The target is a nucleotidyltransferase from Bacillaceae, possibly one domain of the full protein: MKNNSVQQPNLASSDRNDILAYLKHIIKDELKENACNVYLFGSWARNEEKRTSDIDIAIDSKNILSEKCWVEISERIEESYLPYRVDIINLSNTSEAIKEKVMKEGILWKD

The starting binder is a nanobody, numbered sequentially along its chain: QVQLQESGGGSVQAGGSLRLSCVASGSPFRLFLMDWYRQAPGKQRELVAGIIRAGYTKYGDFVKGRFTISRDNAKNTVYLQMDSLKPEDTAVYYCAALLILEGSDAEPYWGHGTQVTVSS

Computed backbone of the complex, before any changes:
């Protein structure tokens, strides 16, 4: 077995789709009882991500999500196999620039 | 339809070894993630080990280097080599998989479990 102290191998483009499918699964599972839209945006949505790029996620909920819900999503992602930081924002409580970015390039993951 | 089948469970004395296998079969899929969980009587199910297609692995804290997970993608099979077994490792061991189906959706599946019993 390989030693995890060694740098992880570079992920191919097929691996990016697997990583995104896995992240999507985590988020949809945690939010399955919530009326909200979830978007992938940023470099990963544009297919321009680098090895160190964060995965950017926006959640647009009609009802306020509880603090427990936000914490549980974050914890599940932190304890996952994902080798990337995931930046999750509340779309209703963010800058106009970010709202415009999500509307322009966002890929819908959940509605 | 997709099926997960565990095998390799059984009884051993403390200090012994077992090798568990989990085979995924059925409709076309890619095996992205496979985890081993265990559940002892009266306890909650806990993660033992997992591996994703890219080769990243994870182990429960209690494993402490005694177990090794590996995969054979050609056979859609994941193995758990369990060495230096302790009575505390006695549990039903379940495989759980995340399969990527056509259309890029990921779906979770669970096996039926295999008993591991470690006697002192």
């Amino acid at each position: 077995m390989k030693n995890n102290s060694v740098q992880q191998p570079n992920l191919a483009s097929s691996d990016r789709n697997d990583i995104l499918a896995y992240l999507k699964h985590i988020i949809k599972d945690e939010l399955k009882e919530n009326a909200c839209n979830v978007y992938l945006f940023g470099s990963w949505a544009r297919n321009e991500e680098k090895r160190t790029s964060d995965i950017d996620i926006a959640i647009d909920s009609k009802n306020i999500l509880s603090e427990k819900c936000w914490v549980e999503i974050s914890e599940r992602i932190e304890e996952s196999y994902l080798p990337y930081r995931v930046d999750i924002i509340n779309l209703s409580n963010t800058s106009e620039a970010i709202k415009e970015k999500v509307m322009k390039e966002g890929i819908l993951w959940k509605d | 339809q997709v099926q997960l089948q565990e095998s390799g469970g059984g009884s051993v004395q403390a200090g012994g070894s077992l090798r568990l296998s989990c085979v995924a079969s059925g409709s076309p899929f890619r095996l992205f993630l496979m985890d081993w969980y265990r559940q002892a009587p009266g306890k909650q199910r806990e993660l033992v080990a997992g591996i994703i297609r890219a080769g990243y692995t994870k182990y429960g804290d209690f494993v402490k280097g005694r177990f090794t997970i590996s995969r054979d993608n050609a056979k859609n099979t994941v193995y758990l080599q369990m060495d230096s077994l302790k009575p505390e490792d006695t549990a039903v061991y379940y495989c759980a998989a995340l399969l990527i189906l056509e259309g890029s959706d990921a779906e979770p599946y669970w096996g039926h479990g295999t008993q591991v019993t470690v006697s002192s």

The site is a mostly helical surface of the target, with acidic D15 and D18 at one end and basic K24 and K28 at the other. Between them lie A21, Y22 and H25, with Y81 and P83 on a neighbouring loop. All structures and binding effects here come from computation, and none has been measured.

Initially, the binder's CDR1 forms a salt bridge from R30 to target D18, sets F32 and L33 against Y22, and hydrogen bonds to Y81 through D35. In CDR2, I52 and K58 meet target Y81, while CDR3 reaches D18, Y22 and H25. Every replacement is made in the binder and judged against the current lead, at first the starting design.

The first variant combines D35F and L98Y, and the modelled interface deteriorates sharply. No reliable pose emerges. D35 hydrogen bonds to target Y81, which phenylalanine cannot do, and L98 rests against Y22 and H25, where a tyrosine ring may not fit.

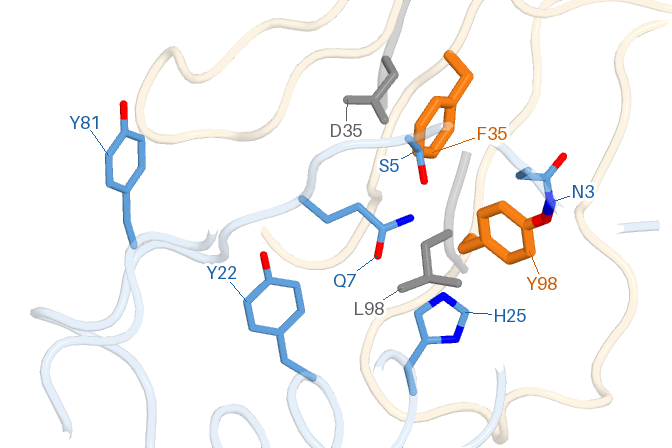
D35F and L98Y with target Y22, H25 and Y81; old side chains are gray, new ones orange and target residues blue. Throughout, dashed lines are the polar contacts of just the one model drawn; the description keeps to bonds found in a majority of the models.

I100V with S104G is predicted to improve binding. In CDR3, the shorter valine keeps contact with target D18 and adds A21, while glycine, like serine, only grazes A21. Binder R30 gains contact with S14 and a salt bridge to D15, suggesting that the binder settles better against the helix. This variant becomes the current lead.

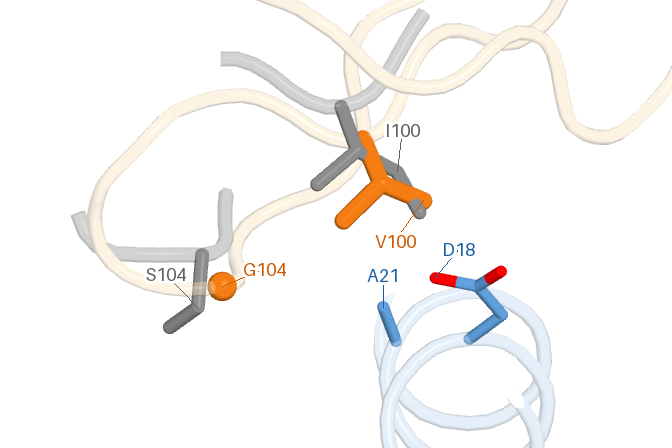
I100V and S104G with target D18 and A21.

D35W, G104K and D105K together are predicted to be very damaging. The binder cannot be placed with confidence. Tryptophan removes the carboxylate that bonds to target Y81, and D105K turns a salt bridge with target K24 into possible repulsion, which a lysine at 104 could compound.

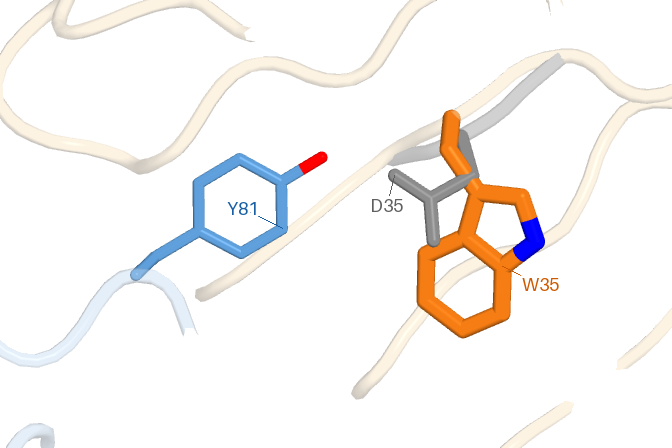
D35W with target Y81, laid onto the earlier pose.

With L33R, I52L and V100I, the modelled interface deteriorates badly. No dependable pose remains. Isoleucine at 100 was compatible with the starting interface, so suspicion falls more on the others, particularly a charged arginine where leucine lay against target Y22 and Y81.

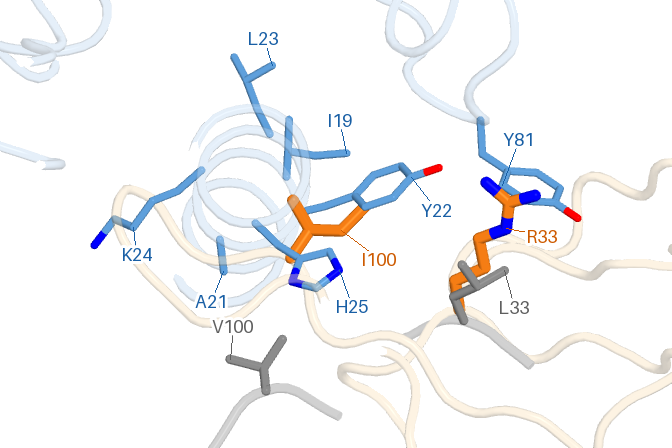
L33R and V100I with target A21, Y22 and Y81, laid onto the earlier pose.

Combining I52E, V100I and A106G is predicted to impair binding severely. The binder's position is again uncertain. Glutamate puts a charge where isoleucine covers target Y81, and glycine deletes the methyl group touching A21, so lost nonpolar contact is a plausible cause.

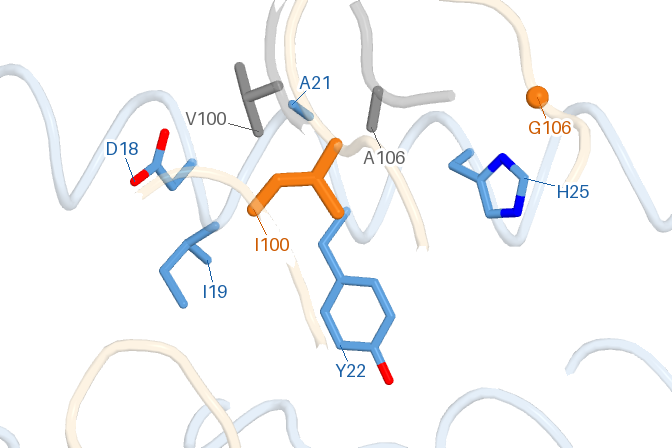
V100I and A106G with target D18, A21 and Y22, laid onto the earlier pose.

The modelled interface improves with R53S and P108K. In CDR2, arginine hardly reaches target D18, whereas the small serine hydrogen bonds to it, and neighbouring A54 now meets D15. Lysine at 108 gives up proline's contact with H25, but V100 gains Y22 and the E102 backbone bonds to target K24. These gains seem to outweigh the losses, which include L33's contact with Y22. Both replacements pass into the current lead.

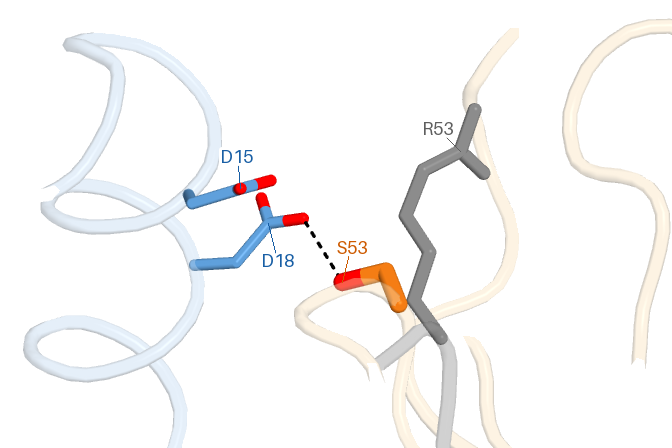
R53S with target D15 and D18.

G50D with A54L is predicted to be strongly damaging. Aspartate adds a hydrogen bond to target Y81, which glycine only brushed, and leucine trades alanine's contact with D15 for L11. A new hydrogen bond is no guarantee, perhaps because burying a carboxylate is costly.

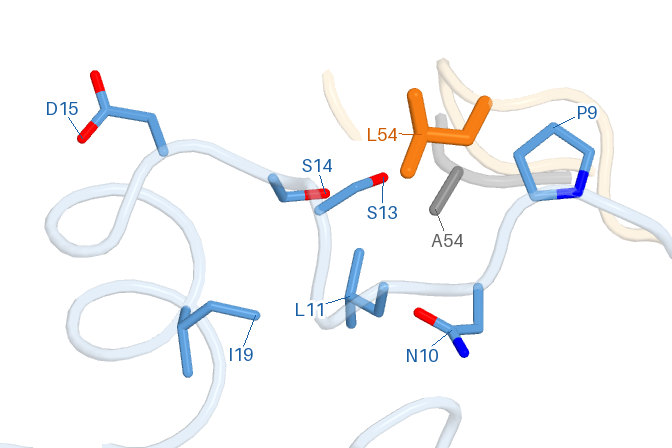
A54L with target L11 and D15.

Under V100L and G104V, the modelled interface deteriorates greatly. Leucine shifts from target A21 toward H25, and valine loses the backbone hydrogen bond that G104 now makes to H25. Binder F32 also leaves D18 and Y22, and L98 leaves Y22, so the extra bulk may unseat neighbouring side chains.

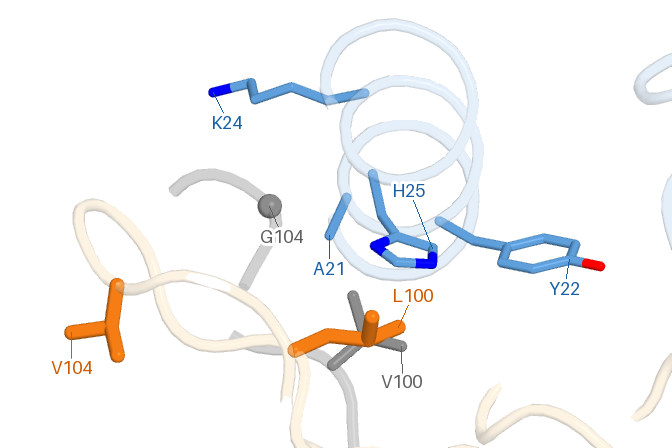
V100L and G104V with target A21, Y22 and H25.

G50A, V100W and D105K are predicted to impair binding heavily. No trustworthy pose is found. Tryptophan may be too large for valine's place against target A21 and Y22, though the other replacements, at positions with only glancing contacts, could contribute.

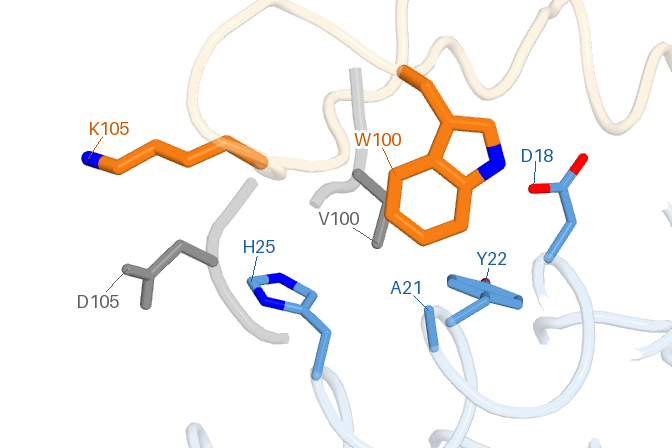
V100W and D105K with target A21, Y22 and H25.

Pairing F32W with L33E is predicted to be highly damaging. The larger ring keeps target D18 but swaps Y22 for A21, and glutamate brings a charge against Y81. Binder L98 also loses Y22, and R30 loses its salt bridge to D15. Uncovering Y22 may be part of the cost.

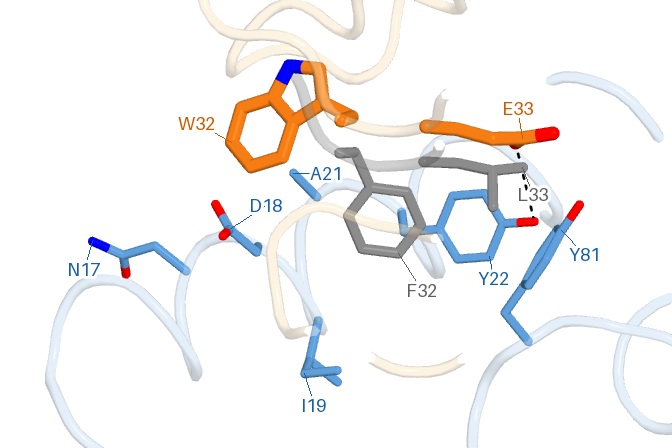
F32W and L33E with target D18, A21, Y22 and Y81.

For I51V with G104Y, the modelled interface deteriorates drastically. The model offers no credible pose. Binder I51 has little contact with the target, while G104 comes close enough to bond to H25 through its backbone, an approach that a tyrosine might obstruct.

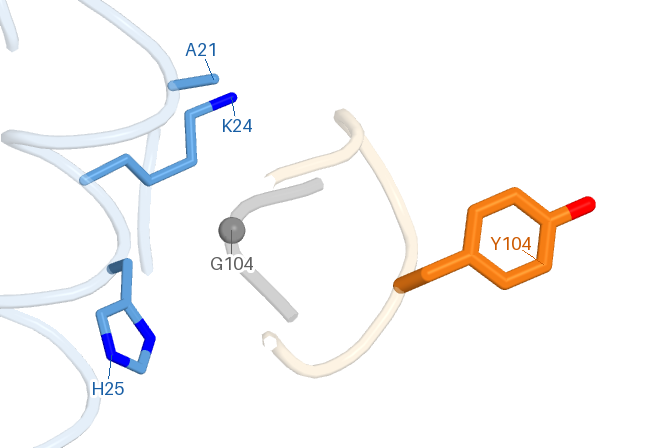
G104Y with target A21, K24 and H25, laid onto the earlier pose.

F29K, Y56I and G103S together are predicted to be advantageous. Phenylalanine at 29 had no lasting target contact, but lysine forms a salt bridge to D18. Isoleucine preserves tyrosine's contact with target P83, and serine keeps the backbone bond to K28. The added charge pair is the most visible explanation, although no variant isolates it. All three join the current lead.

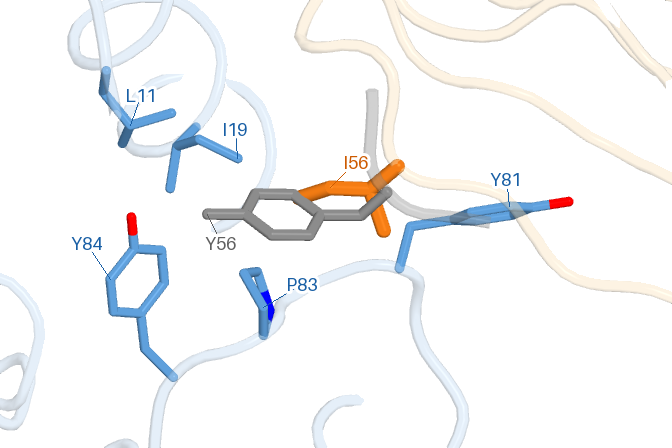
Y56I with target Y81 and P83.

R30Y with G50K is predicted to impair binding greatly. Tyrosine forfeits arginine's hydrogen bond to target S14 and its salt bridges to D15 and D18, and lysine finds no stable partner. Binder L33 and I52 also lose Y81, and S53 loses D18, so both the acidic and aromatic regions suffer.

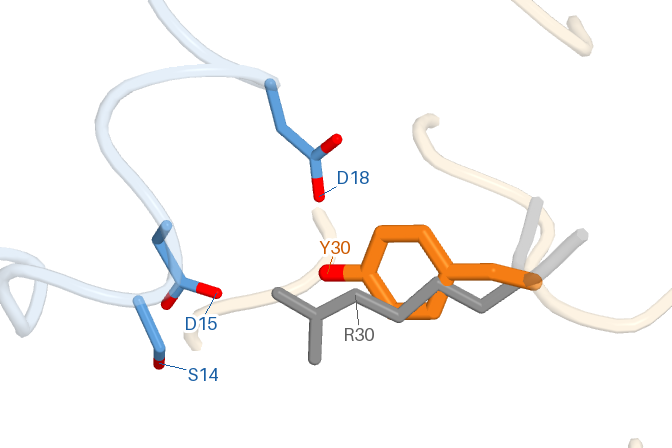
R30Y with target S14, D15 and D18.

The modelled interface deteriorates steeply with F32N and G104L. Asparagine hydrogen bonds to target D18 but abandons Y22. Leucine touches target N17 instead of bonding to H25, and the backbone bonds from E102 and S103 to K24 and K28 vanish, as does the binder's K29 salt bridge. This suggests that CDR3 has been displaced.

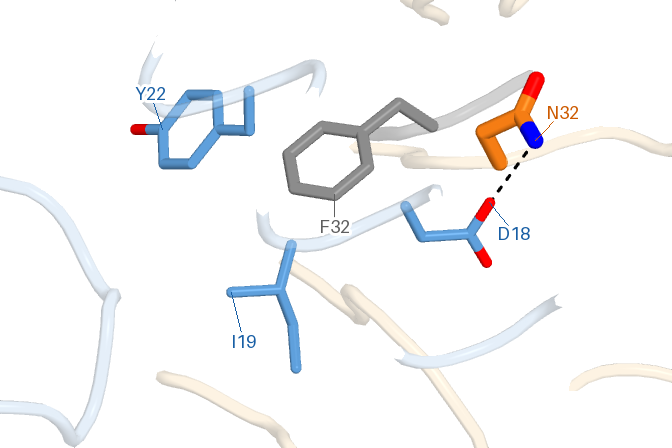
F32N with target D18 and Y22.

F32A, D35Y and D105G are predicted to be severely damaging. No convincing pose survives. Alanine removes the ring that covers target D18 and Y22, while tyrosine may crowd Y81, which D35 now only skims.

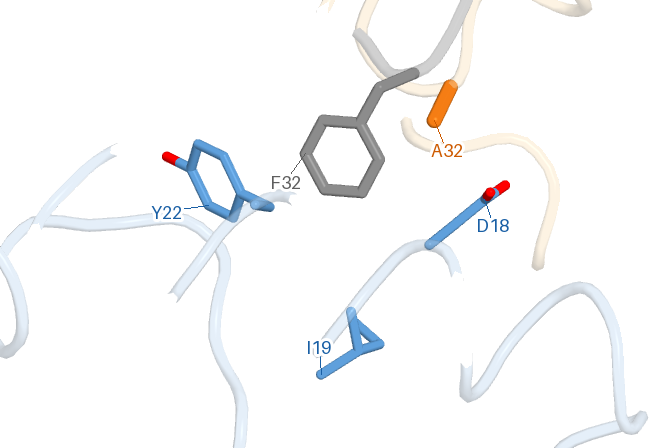
F32A with target D18 and Y22, laid onto the earlier pose.

With I52L, S103G and A106P, predicted binding is greatly impaired. Leucine still meets target Y81 and proline still meets H25, but the backbone bonds to K24 and K28 go, and binder R30 and S53 lose D18. Glycine at 103 bonded to K28 in the previous lead, so proline's rigidity or leucine's shape may matter more.

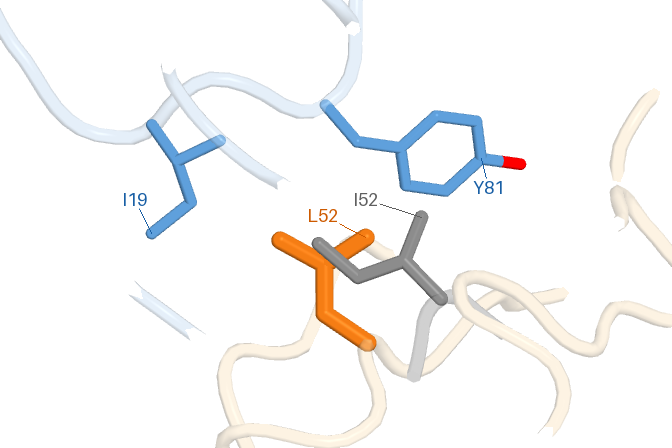
I52L with target I19 and Y81.

S53D with L98Y makes the modelled interface deteriorate substantially. The pose shifts. Aspartate bonds to target S14 but puts a negative charge near D18, serine's former partner, and tyrosine loses leucine's contact with Y22. Repulsion and poor fit are both plausible.

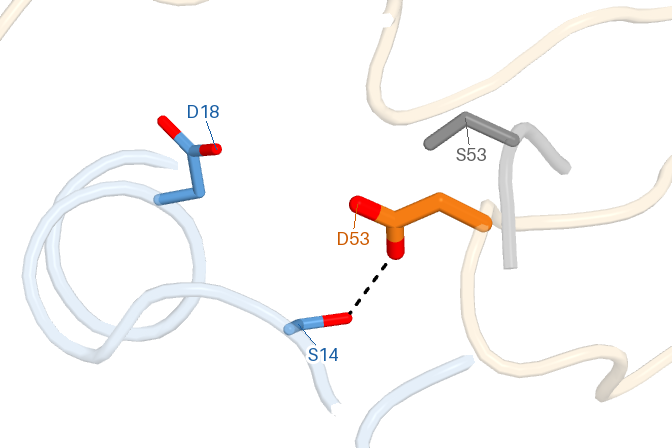
S53D with target S14 and D18.

R30K with K58G is predicted to be very damaging. Lysine keeps the salt bridges to target D15 and D18 but not the bond to S14, and binder K29 loses D18. Glycine at 58 surrenders hydrogen bonds to the backbone of target E79 and S80 and most contact with Y81, probably loosening the hold on that loop.

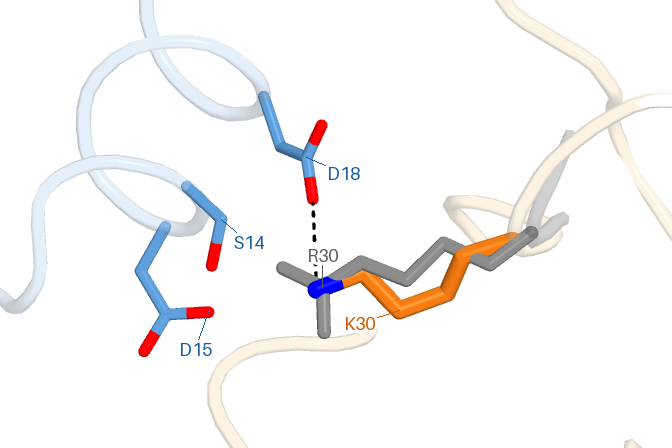
R30K with target S14, D15 and D18.

L33I with L101R is predicted to be tolerated, with no clear change. Isoleucine keeps target Y81 and adds Y22, while arginine, like leucine, scarcely reaches A21. Binder D35 regains its bond to Y81, but K58 loses its bond to S80. The current lead stays as it is.

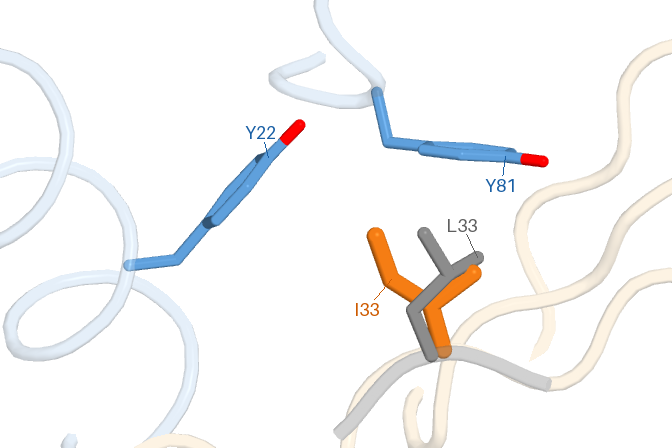
L33I with target Y22 and Y81.

The best design overall carries F29K, R53S, Y56I, I100V, G103S, S104G and P108K, and its confidently modelled interface is greatly improved over the start: QVQLQESGGGSVQAGGSLRLSCVASGSPKRLFLMDWYRQAPGKQRELVAGIISAGITKYGDFVKGRFTISRDNAKNTVYLQMDSLKPEDTAVYYCAALLVLESGDAEKYWGHGTQVTVSS

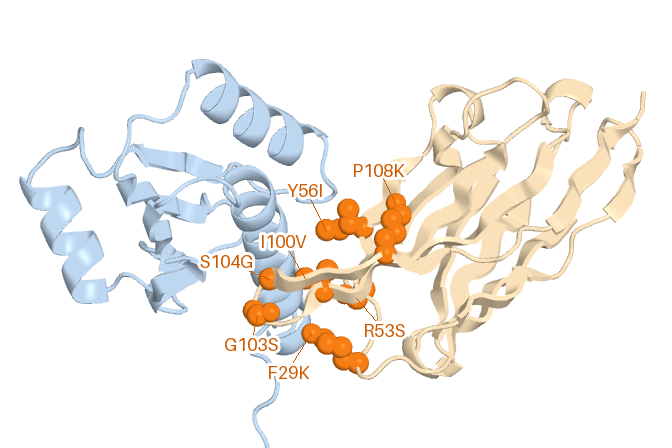
The final complex, target pale blue and binder pale orange, with side chains that differ from the start as orange spheres.

Because replacements always came in groups, preferences at single positions are inferences. At the target's D15 and D18, the predictions favor positive charge and hydrogen bond donors: lysine at binder position 29, arginine at 30 and serine at 53, beside a small alanine at 54. For target Y22 and Y81, they favor phenylalanine at 32 and aliphatic side chains, with leucine or isoleucine at 33, isoleucine at 52 and leucine at 98. Isoleucine at 56 suffices against P83, and lysine at 58 holds the target loop's backbone.

Along target A21, K24, H25 and K28, the predictions favor a close-lying CDR3, with valine at 100, glycine at 104, alanine at 106 and backbone hydrogen bonds from positions 102 to 104. They disfavor combinations that put an acid near D18, a charge at 33 or 52, an aromatic ring at 35 or 98, lysine at 105, or extra bulk at 50, 100 or 104.